# Reading an antibody interface on a DUF3240 protein

The surface this antibody covers combines parts of two helices, several strands and the neighboring loops, with small alanines, acidic side chains and a run of arginines exposed. It belongs to a DUF3240 domain-containing protein from Sphingomonadales. Every structure here, and every gain, loss or tie, is a computational estimate rather than a measurement.

Target sequence: MNRVVLRLSCAAGDADTIAEVLRDHLRAPVHLRREEVLGRDFDDAATGERVAGSLARAAIEVELADGQVASAVEAARTARRRLPFRWRTTAVLDGGRVE

Starting antibody Fv: VH: EVQLVESGGGLVQPGGSLRLSCAASGFTFSDYRMNWVRQAPGKGLEWVGEILPDPPSGTTHYAESVKGRFTISRDDSKNSLYLQMNSLKTEDTAVYYCARADLIYDSSGYYHTYLDPWGQGTTVTVSS VL: DIVMTQTPLSLSVTPGQPASISCKSSQSLTGVFGIINLNWVLQKPGQSPQRLIYEASNRFSGVPDRFSGSGSGTDFTLKISRVEAEDVGVYYCMQDRRLITFGQGTKLEIK

Modelled complex:
């Protein structure tokens, strides 16, 4: 199975719930970061974000098998409660843990 | 003016079914997560469930006490929220409110969810 | 489910005196980014519930400044510095970190 990193960009208020569902679903560590999104597409912005010209989001990353991506995105979709999220995958060419 | 109006309450026997409606106006209904909350006579508030504004039908979540018996749906073209209640029990007797989950985006860029507005409620009585 | 526990369940207060209501959650309501998912809701007699405080301590527009909220993690407090007759009703804490749950409510009455 090829490994990928799933990266989600979601509402900051959804980050906890989505991250926990992904961690439980994949039994894997999940990384969270805040991000400010400066962009032209504000269709999914809250009213205050449209005024400020930036989107407050969280980046969520987890490594998984590429065959698990669909079920992971579905778990995130059911856990999302505030705003739409964007997602993508990136191939993992090599990796490991050094003790 | 943002407004929610519930209807469809009434008297029903245990094991029966009833369908509640919530008519929304004064806001873009299709943008919002919507909730049902109930209050048994002389008791506190109990969350029943929610429906998200995601196509085609909206993701739903339910309180354990109603899961499998109640179904929340929405029709964005009619600005309407519905609660289908099946296999009703006497403990389902309550005033049923619909409530909009609104967002506050503060100056720090954070979201806070709160329920506003609430409808006036519709009464469901389940008894023999 | 996150269990919300309020104390006391009933309060009888002389006008002009302070009141304090405690709310405890079975799990932390503070998210990884510091967002506190605790709201206070008031239901006045014969009315639908109405918003009062969000994120533990922020008053909604139109809420008098005699209302103040505090707390983080699992322990939260709503205080009314000088109770007035219009403050009667049932106060609920509510969390939205997970599927919404409410405290049992605290009924405030005037003595």
């Amino acid at each position: 199975m090829n490994r990928v990193v799933l990266r989600l960009s979601c509402a900051a208020g959804d980050a906890d719930t989505i991250a926990e569902v992904l961690r439980d679903h994949l039994r894997a560590p999940v990384h969270l970061r805040r991000e400010e999104v400066l962009g032209r597409d504000f269709d999914d912005a809250a009213t205050g974000e449209r005024v400020a010209g930036s989107l407050a989001r969280a980046a969520i990353e987890v490594e998984l098998a590429d065959g698990q991506v669909a079920s992971a995105v579905e778990a995130a979709r059911t856990a999302r409660r505030r705003l739409p999220f964007r997602w993508r995958t990136t191939a993992v060419l090599d990796g490991g843990r050094v003790e | 003016e943002v407004q929610l109006v519930e209807s469809g309450g009434g008297l029903v026997q245990p094991g029966g079914s009833l369908r509640l409606s919530c008519a929304a106006s004064g806001f873009t209904f299709s943008d919002y997560r919507m909730n049902w909350v109930r209050q048994a006579p002389g008791k506190g508030l109990e969350w029943v469930g929610e429906i998200l504004p995601d196509p085609p039908s909206g993701t739903t979540h339910y309180a354990e006490s109603v899961k499998g018996r109640f179904t929340i749906s929405r029709d964005d073209s009619k600005n309407s929220l519905y609660l289908q209640m099946n296999s009703l029990k006497t403990e389902d007797t309550a005033v049923y409110y619909c409530a909009r989950a609104d967002l506050i985006y503060d100056s720090s860029g954070y979201y806070h969810t709160y329920l506003d507005p609430w409808g006036q409620g519709t009464t469901v009585t389940v008894s023999s | 489910d996150i269990v919300m526990t309020q104390t006391p369940l009933s309060l009888s207060v002389t006008p002009g005196q302070p009141a304090s209501i405690s709310c405890k959650s079975s799990q932390s309501l503070t998210g990884v980014f510091g967002i506190i998912n605790l709201n206070w809701v008031l239901q006045k007699p014969g009315q639908s519930p109405q918003r009062l405080i969000y994120e533990a301590s922020n008053r909604f527009s139109g809420v008098p400044d005699r209302f103040s909220g505090s707390g983080s993690g699992t322990d939260f407090t709503l205080k009314i510095s000088r109770v007035e007759a219009e403050d009667v009703g049932v106060y609920y804490c509510m969390q939205d970190r997970r599927l919404i749950t409410f405290g049992q409510g605290t009924k405030l009455e005037i003595k």

Numbering is sequential along each chain. Antibody residues are labeled heavy or light, and unlabeled numbered residues belong to the target. Each candidate is built from and compared with the parent, the best design so far.

## The heavy CDR3 loop and the target's arginines

The first candidate combines heavy Tyr105Asn and heavy Tyr111Met in CDR3, and its predicted hold on the target is about as strong as the parent's. Heavy Asn105 still rests against Gly48 but leaves Glu49. Heavy Met111 touches only Glu49, giving up the tyrosine's hydrogen bonds and its packing against Ala11, Ala12 and Ala56. The lost contacts do not explain the tie, and the parent stays.

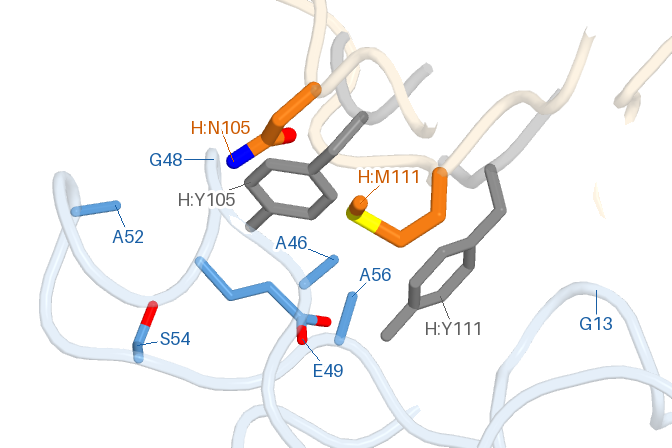
Heavy Tyr105Asn and Tyr111Met near target Gly48, Glu49 and Ala56, with old side chains gray, new ones orange and target residues blue. In every panel, a dashed line is a polar contact in that particular model; the description keeps to bonds found in a majority of the models.

With light Asp96Glu and light Arg97Trp, both in CDR3, modelled engagement of the target is essentially unchanged. Light Glu96 keeps a salt bridge to Arg81 but not Arg82. Light Trp97 trades salt bridges with Asp16 and Glu20 for packing against Asp16 and a backbone hydrogen bond to Thr17. The effects may offset each other, and neither replacement is kept.

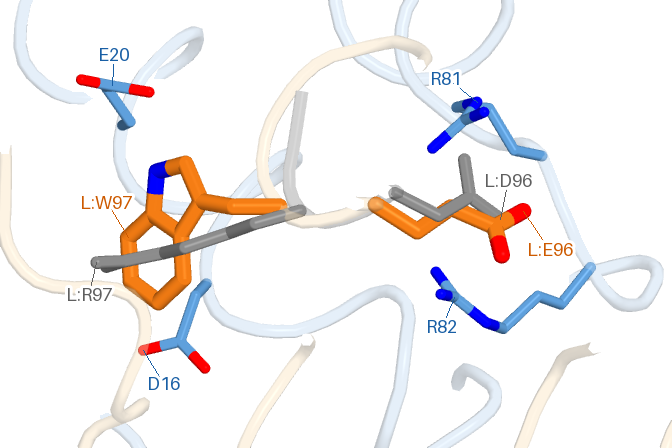
Light Asp96Glu and Arg97Trp with target Asp16, Glu20, Arg81 and Arg82.

Heavy Glu50Leu, in CDR2, is predicted to be a severely compromised binder and is dropped. The parent's glutamate forms a salt bridge with Arg81, which leucine cannot do. No reliable bound arrangement emerges, but leaving that arginine without this countercharge is a plausible cause.

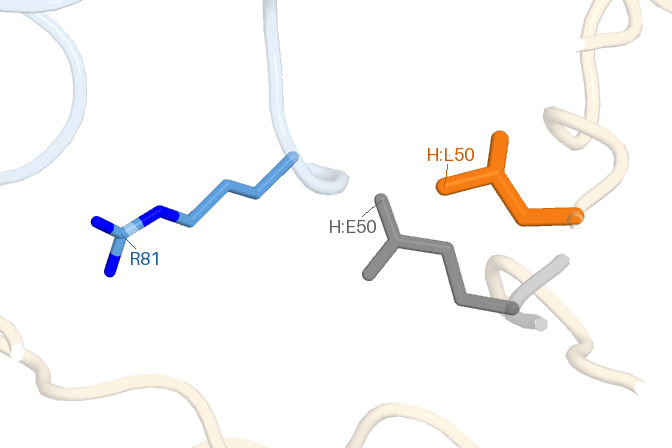
Heavy Glu50Leu with target Arg81.

The candidate with heavy Tyr111Asp is expected to bind more avidly than the parent. In place of the tyrosine's broad packing and its hydrogen bonds to Glu49 and Ala56, aspartate hydrogen-bonds to the backbone of Ala12 and Gly13 and forms a salt bridge with Arg82. A short carboxylate probably suits a site offering both backbone amides and a positive charge, where the earlier methionine makes no such bonds. This candidate becomes the parent.

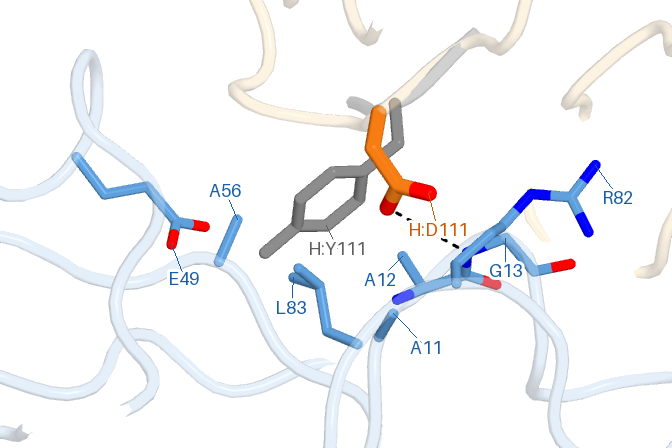
Heavy Tyr111Asp among target Ala12, Gly13, Glu49, Ala56 and Arg82.

After light Arg98Thr in CDR3, computed affinity is level with the parent's. A salt bridge to Glu20 disappears, and threonine only grazes Arg81. That ion pair may be worth little, as often happens when water competes for both charges. The arginine stays.

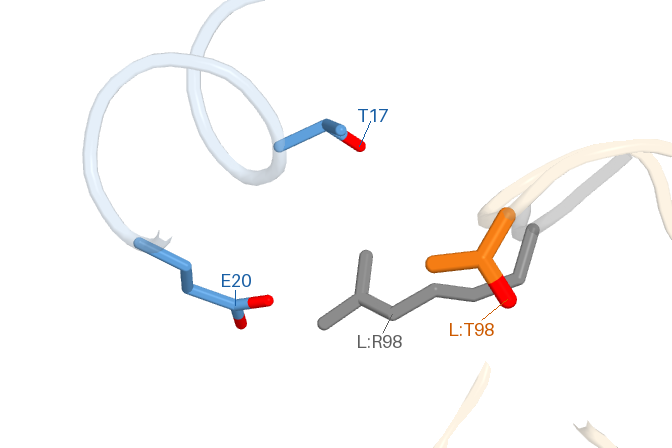
Light Arg98Thr near target Thr17 and Glu20.

In the heavy Leu103Val candidate, predicted binding is about as strong as in the parent. This CDR3 leucine lies against Leu83, while the shorter valine has no consistent partner. The hydrophobic contact appears dispensable, and the parent is unchanged.

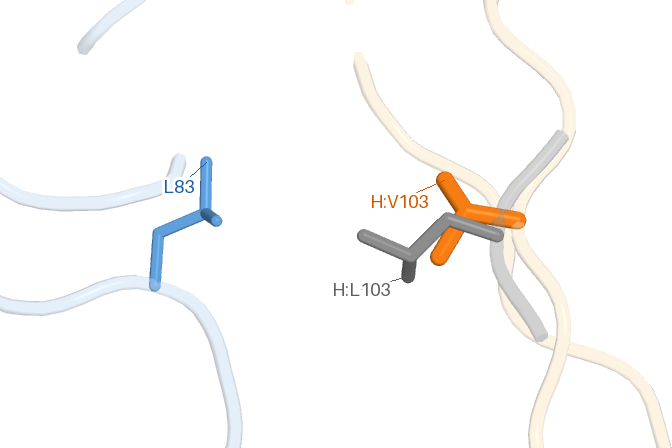
Heavy Leu103Val beside target Leu83.

## The light CDR1 loop and the target's strands

Light Phe33Arg, in CDR1, weakens modelled engagement and is set aside. Phenylalanine nestles among Ala12, Ala15, Arg33, Arg34 and Ala58, whereas the new arginine lies against Leu32 alone. The antibody also shifts, rearranging several heavy-chain contacts. A positive side chain probably fits poorly among alanine methyl groups and the target's own arginines.

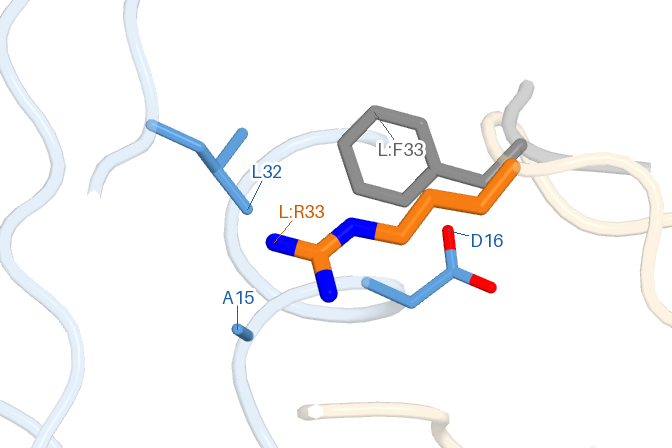
Light Phe33Arg near target Ala15, Asp16 and Leu32, with the old binder overlaid on the new pose.

Heavy Ser108Glu with light Leu99Tyr, one in each CDR3, gives a predicted binder equivalent to the parent. The serine only brushes Arg34 and Glu36, while glutamate forms a salt bridge with Arg34. Tyrosine preserves a backbone hydrogen bond to Arg81 and adds packing there, but light Arg98 loses its bridge to Glu20. The new contacts bring no net benefit, and neither replacement is kept.

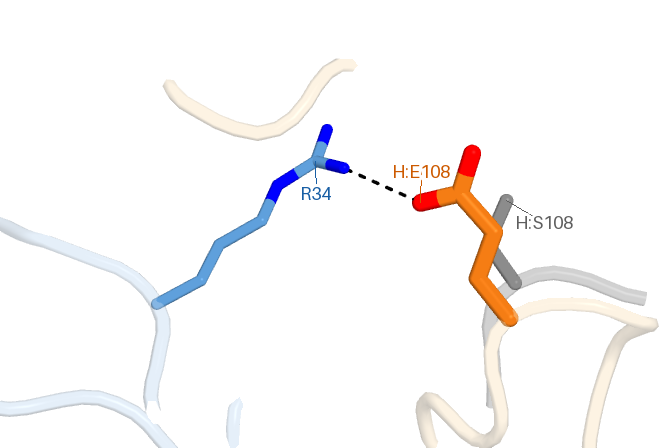
Heavy Ser108Glu beside target Arg34.

The candidate with light Phe33Pro is expected to bind far less avidly than the parent and is discarded. It cannot be placed reliably on the target, so its contacts are unknown. Proline removes the aromatic ring that spans helix and strands, and its restricted backbone may also distort the loop.

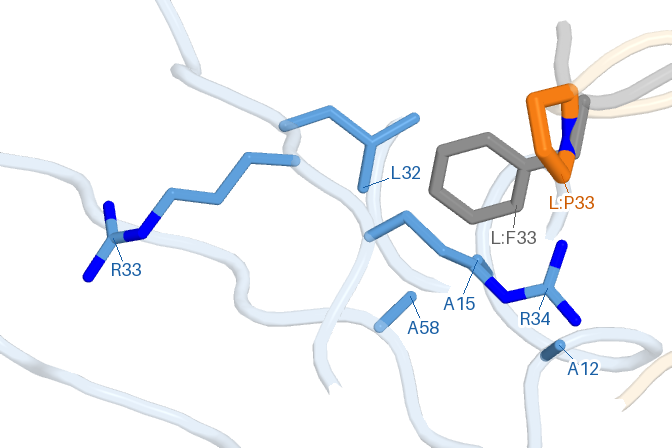
Light Phe33Pro with target Ala12, Ala15, Arg33, Arg34 and Ala58.

After light Gly31Asp in CDR1, predicted affinity roughly matches the parent's. Both residues merely skim Asp16, which may be why the added negative charge is tolerated. Some contacts change elsewhere without a net effect, and glycine stays.

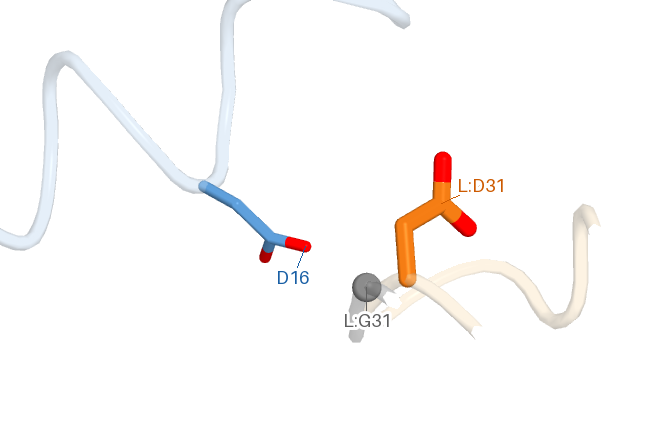
Light Gly31Asp near target Asp16.

With heavy Glu50Trp and light Phe33Ile together, computed binding is far weaker than in the parent, and no dependable complex emerges. The pair removes both a salt bridge to Arg81 and the ring lying against Ala15 and Ala58. Both positions are sensitive in earlier candidates, so the loss cannot be assigned to either alone. Neither replacement is kept.

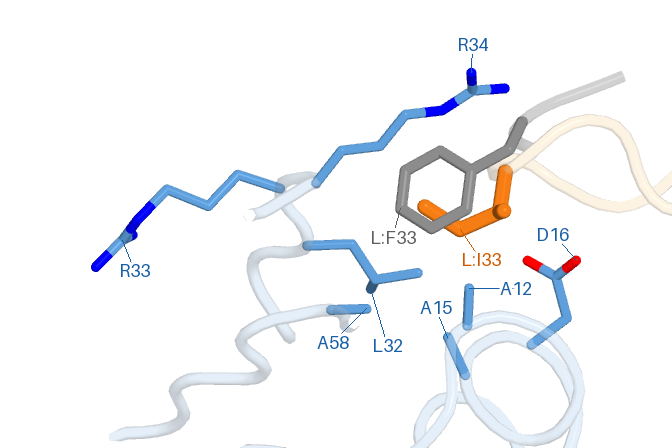
Light Phe33Ile with target Ala15, Leu32, Arg33, Arg34 and Ala58.

Heavy Ser108Gly leaves modelled engagement about where it is. Serine's glancing contacts with Arg34 and Glu36 give way to equally faint ones with Arg34 and Ala56. Together with the earlier glutamate, this suggests a tolerant position. The parent stays.

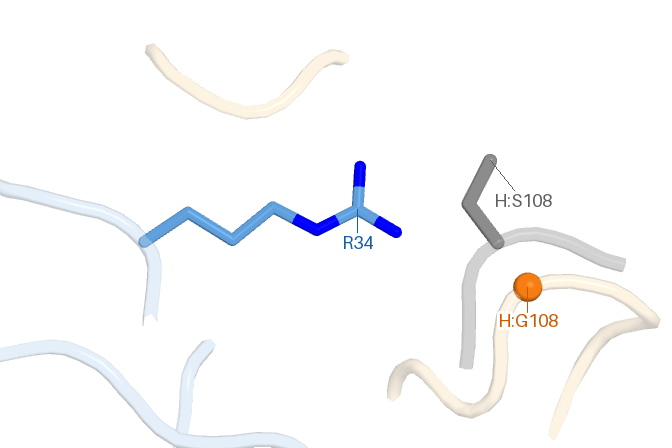
Heavy Ser108Gly near target Arg34.

## Between the acidic helix and the arginine loop

Light Arg97Tyr is predicted to be an improved binder and becomes the parent. Arginine forms salt bridges with Asp16 and Glu20, whereas tyrosine keeps the packing against Asp16 and hydrogen-bonds to it. A rigid ring with a hydroxyl may meet this helix at a lower cost in flexibility and desolvation. Tryptophan lacks that hydrogen bond, although its earlier tie involves a second replacement and is not a clean comparison.

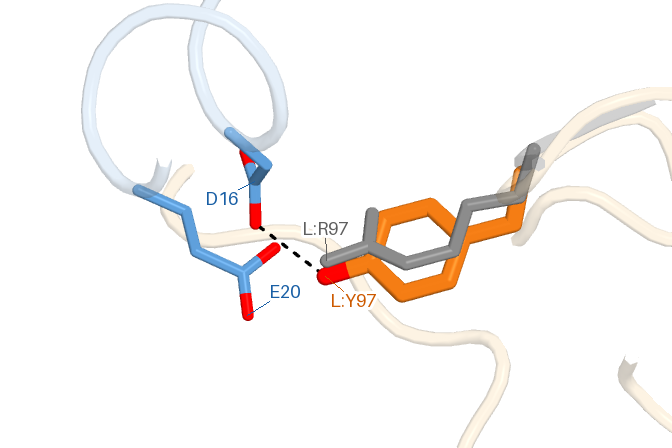
Light Arg97Tyr with target Asp16 and Glu20.

The candidate with heavy Leu103Met is expected to bind about as avidly as the parent. Methionine rests against Leu83 just as leucine does. Since valine also ties, the exact hydrophobic shape seems to matter little, and leucine stays.

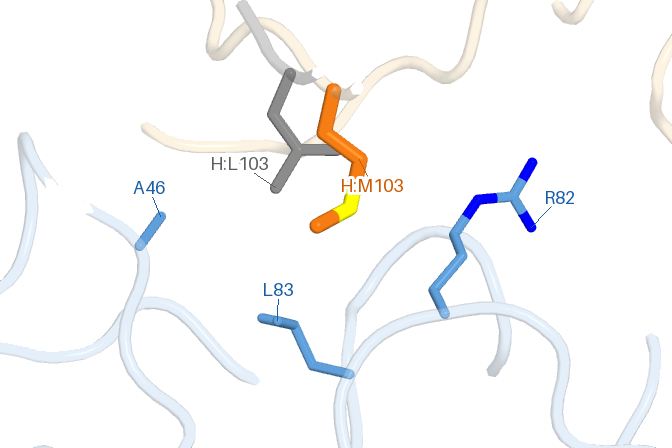
Heavy Leu103Met near target Ala46, Arg82 and Leu83.

After heavy Tyr110Asn in CDR3 and light Asn37Phe in CDR1, the candidate shows a predicted gain in affinity. Heavy Asn110 retains a hydrogen bond to Arg34 but sheds the ring's packing against Ala12 and Arg34. Light Phe37 reaches Gly13 and Arg82, where asparagine has no lasting contact, and the backbone of heavy Ser108 gains a hydrogen bond to Arg34. The new ring may fill a gap, but the two contributions cannot be separated here. Both pass into the new parent.

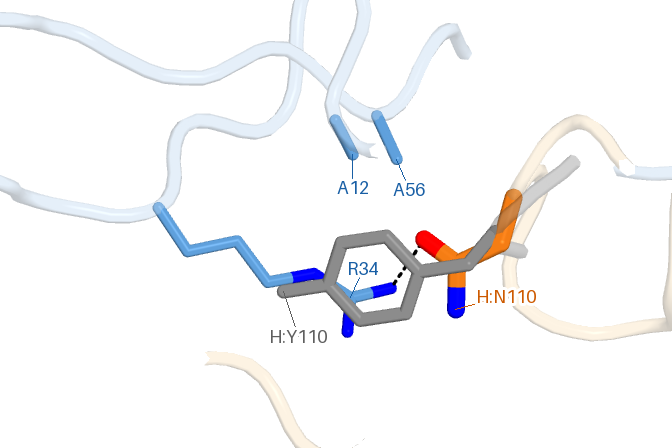
Heavy Tyr110Asn with target Ala12, Arg34 and Ala56.

In the light Phe37Val candidate, the modelled hold on the target is weaker than the parent's. Valine loses Gly13 and scarcely reaches Arg82, while light Asp96 loses its salt bridge to that arginine. Neither valine nor asparagine packs firmly here, suggesting that reach matters as well as hydrophobicity. Phenylalanine stays.

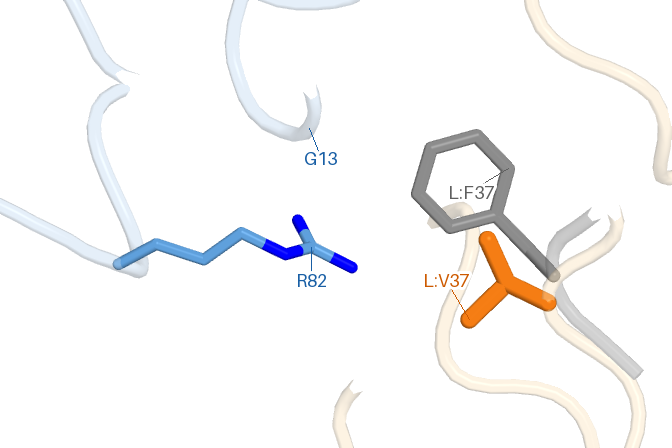
Light Phe37Val with target Gly13 and Arg82.

## The whole interface

The best design carries heavy Tyr110Asn, heavy Tyr111Asp, light Asn37Phe and light Arg97Tyr. It is predicted to bind far better than the starting antibody, with moderate confidence in the modelled interface.

Best design: VH: EVQLVESGGGLVQPGGSLRLSCAASGFTFSDYRMNWVRQAPGKGLEWVGEILPDPPSGTTHYAESVKGRFTISRDDSKNSLYLQMNSLKTEDTAVYYCARADLIYDSSGNDHTYLDPWGQGTTVTVSS VL: DIVMTQTPLSLSVTPGQPASISCKSSQSLTGVFGIIFLNWVLQKPGQSPQRLIYEASNRFSGVPDRFSGSGSGTDFTLKISRVEAEDVGVYYCMQDYRLITFGQGTKLEIK

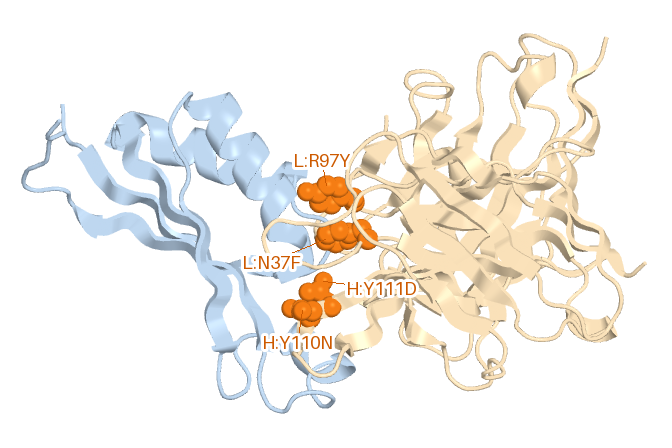
The final complex, with the target pale blue, the binder pale orange and side chains that differ from the start as orange spheres.

The predictions favor acidic side chains facing the target's run of arginines. Heavy Glu50 pairs with Arg81, and light Asp96 with both Arg81 and Arg82. Aspartate is also favored at heavy position 111, although the contacts it makes when introduced are not evident in the final model.

They also favor aromatic rings on the light chain: light Phe33 between the helix and strands, light Phe37 against Gly13 and Arg82, and light Tyr97 hydrogen-bonded to Asp16. Heavy Asn110 maintains a hydrogen bond to Arg34, but its separate value is untested. Heavy positions 103 and 108 and light positions 31 and 98 tolerate the replacements tried, and an extra salt bridge does not guarantee a predicted gain.

The replacements to avoid, on these predictions, are a hydrophobic residue in place of heavy Glu50, arginine or proline in place of light Phe33, and a short side chain in place of light Phe37.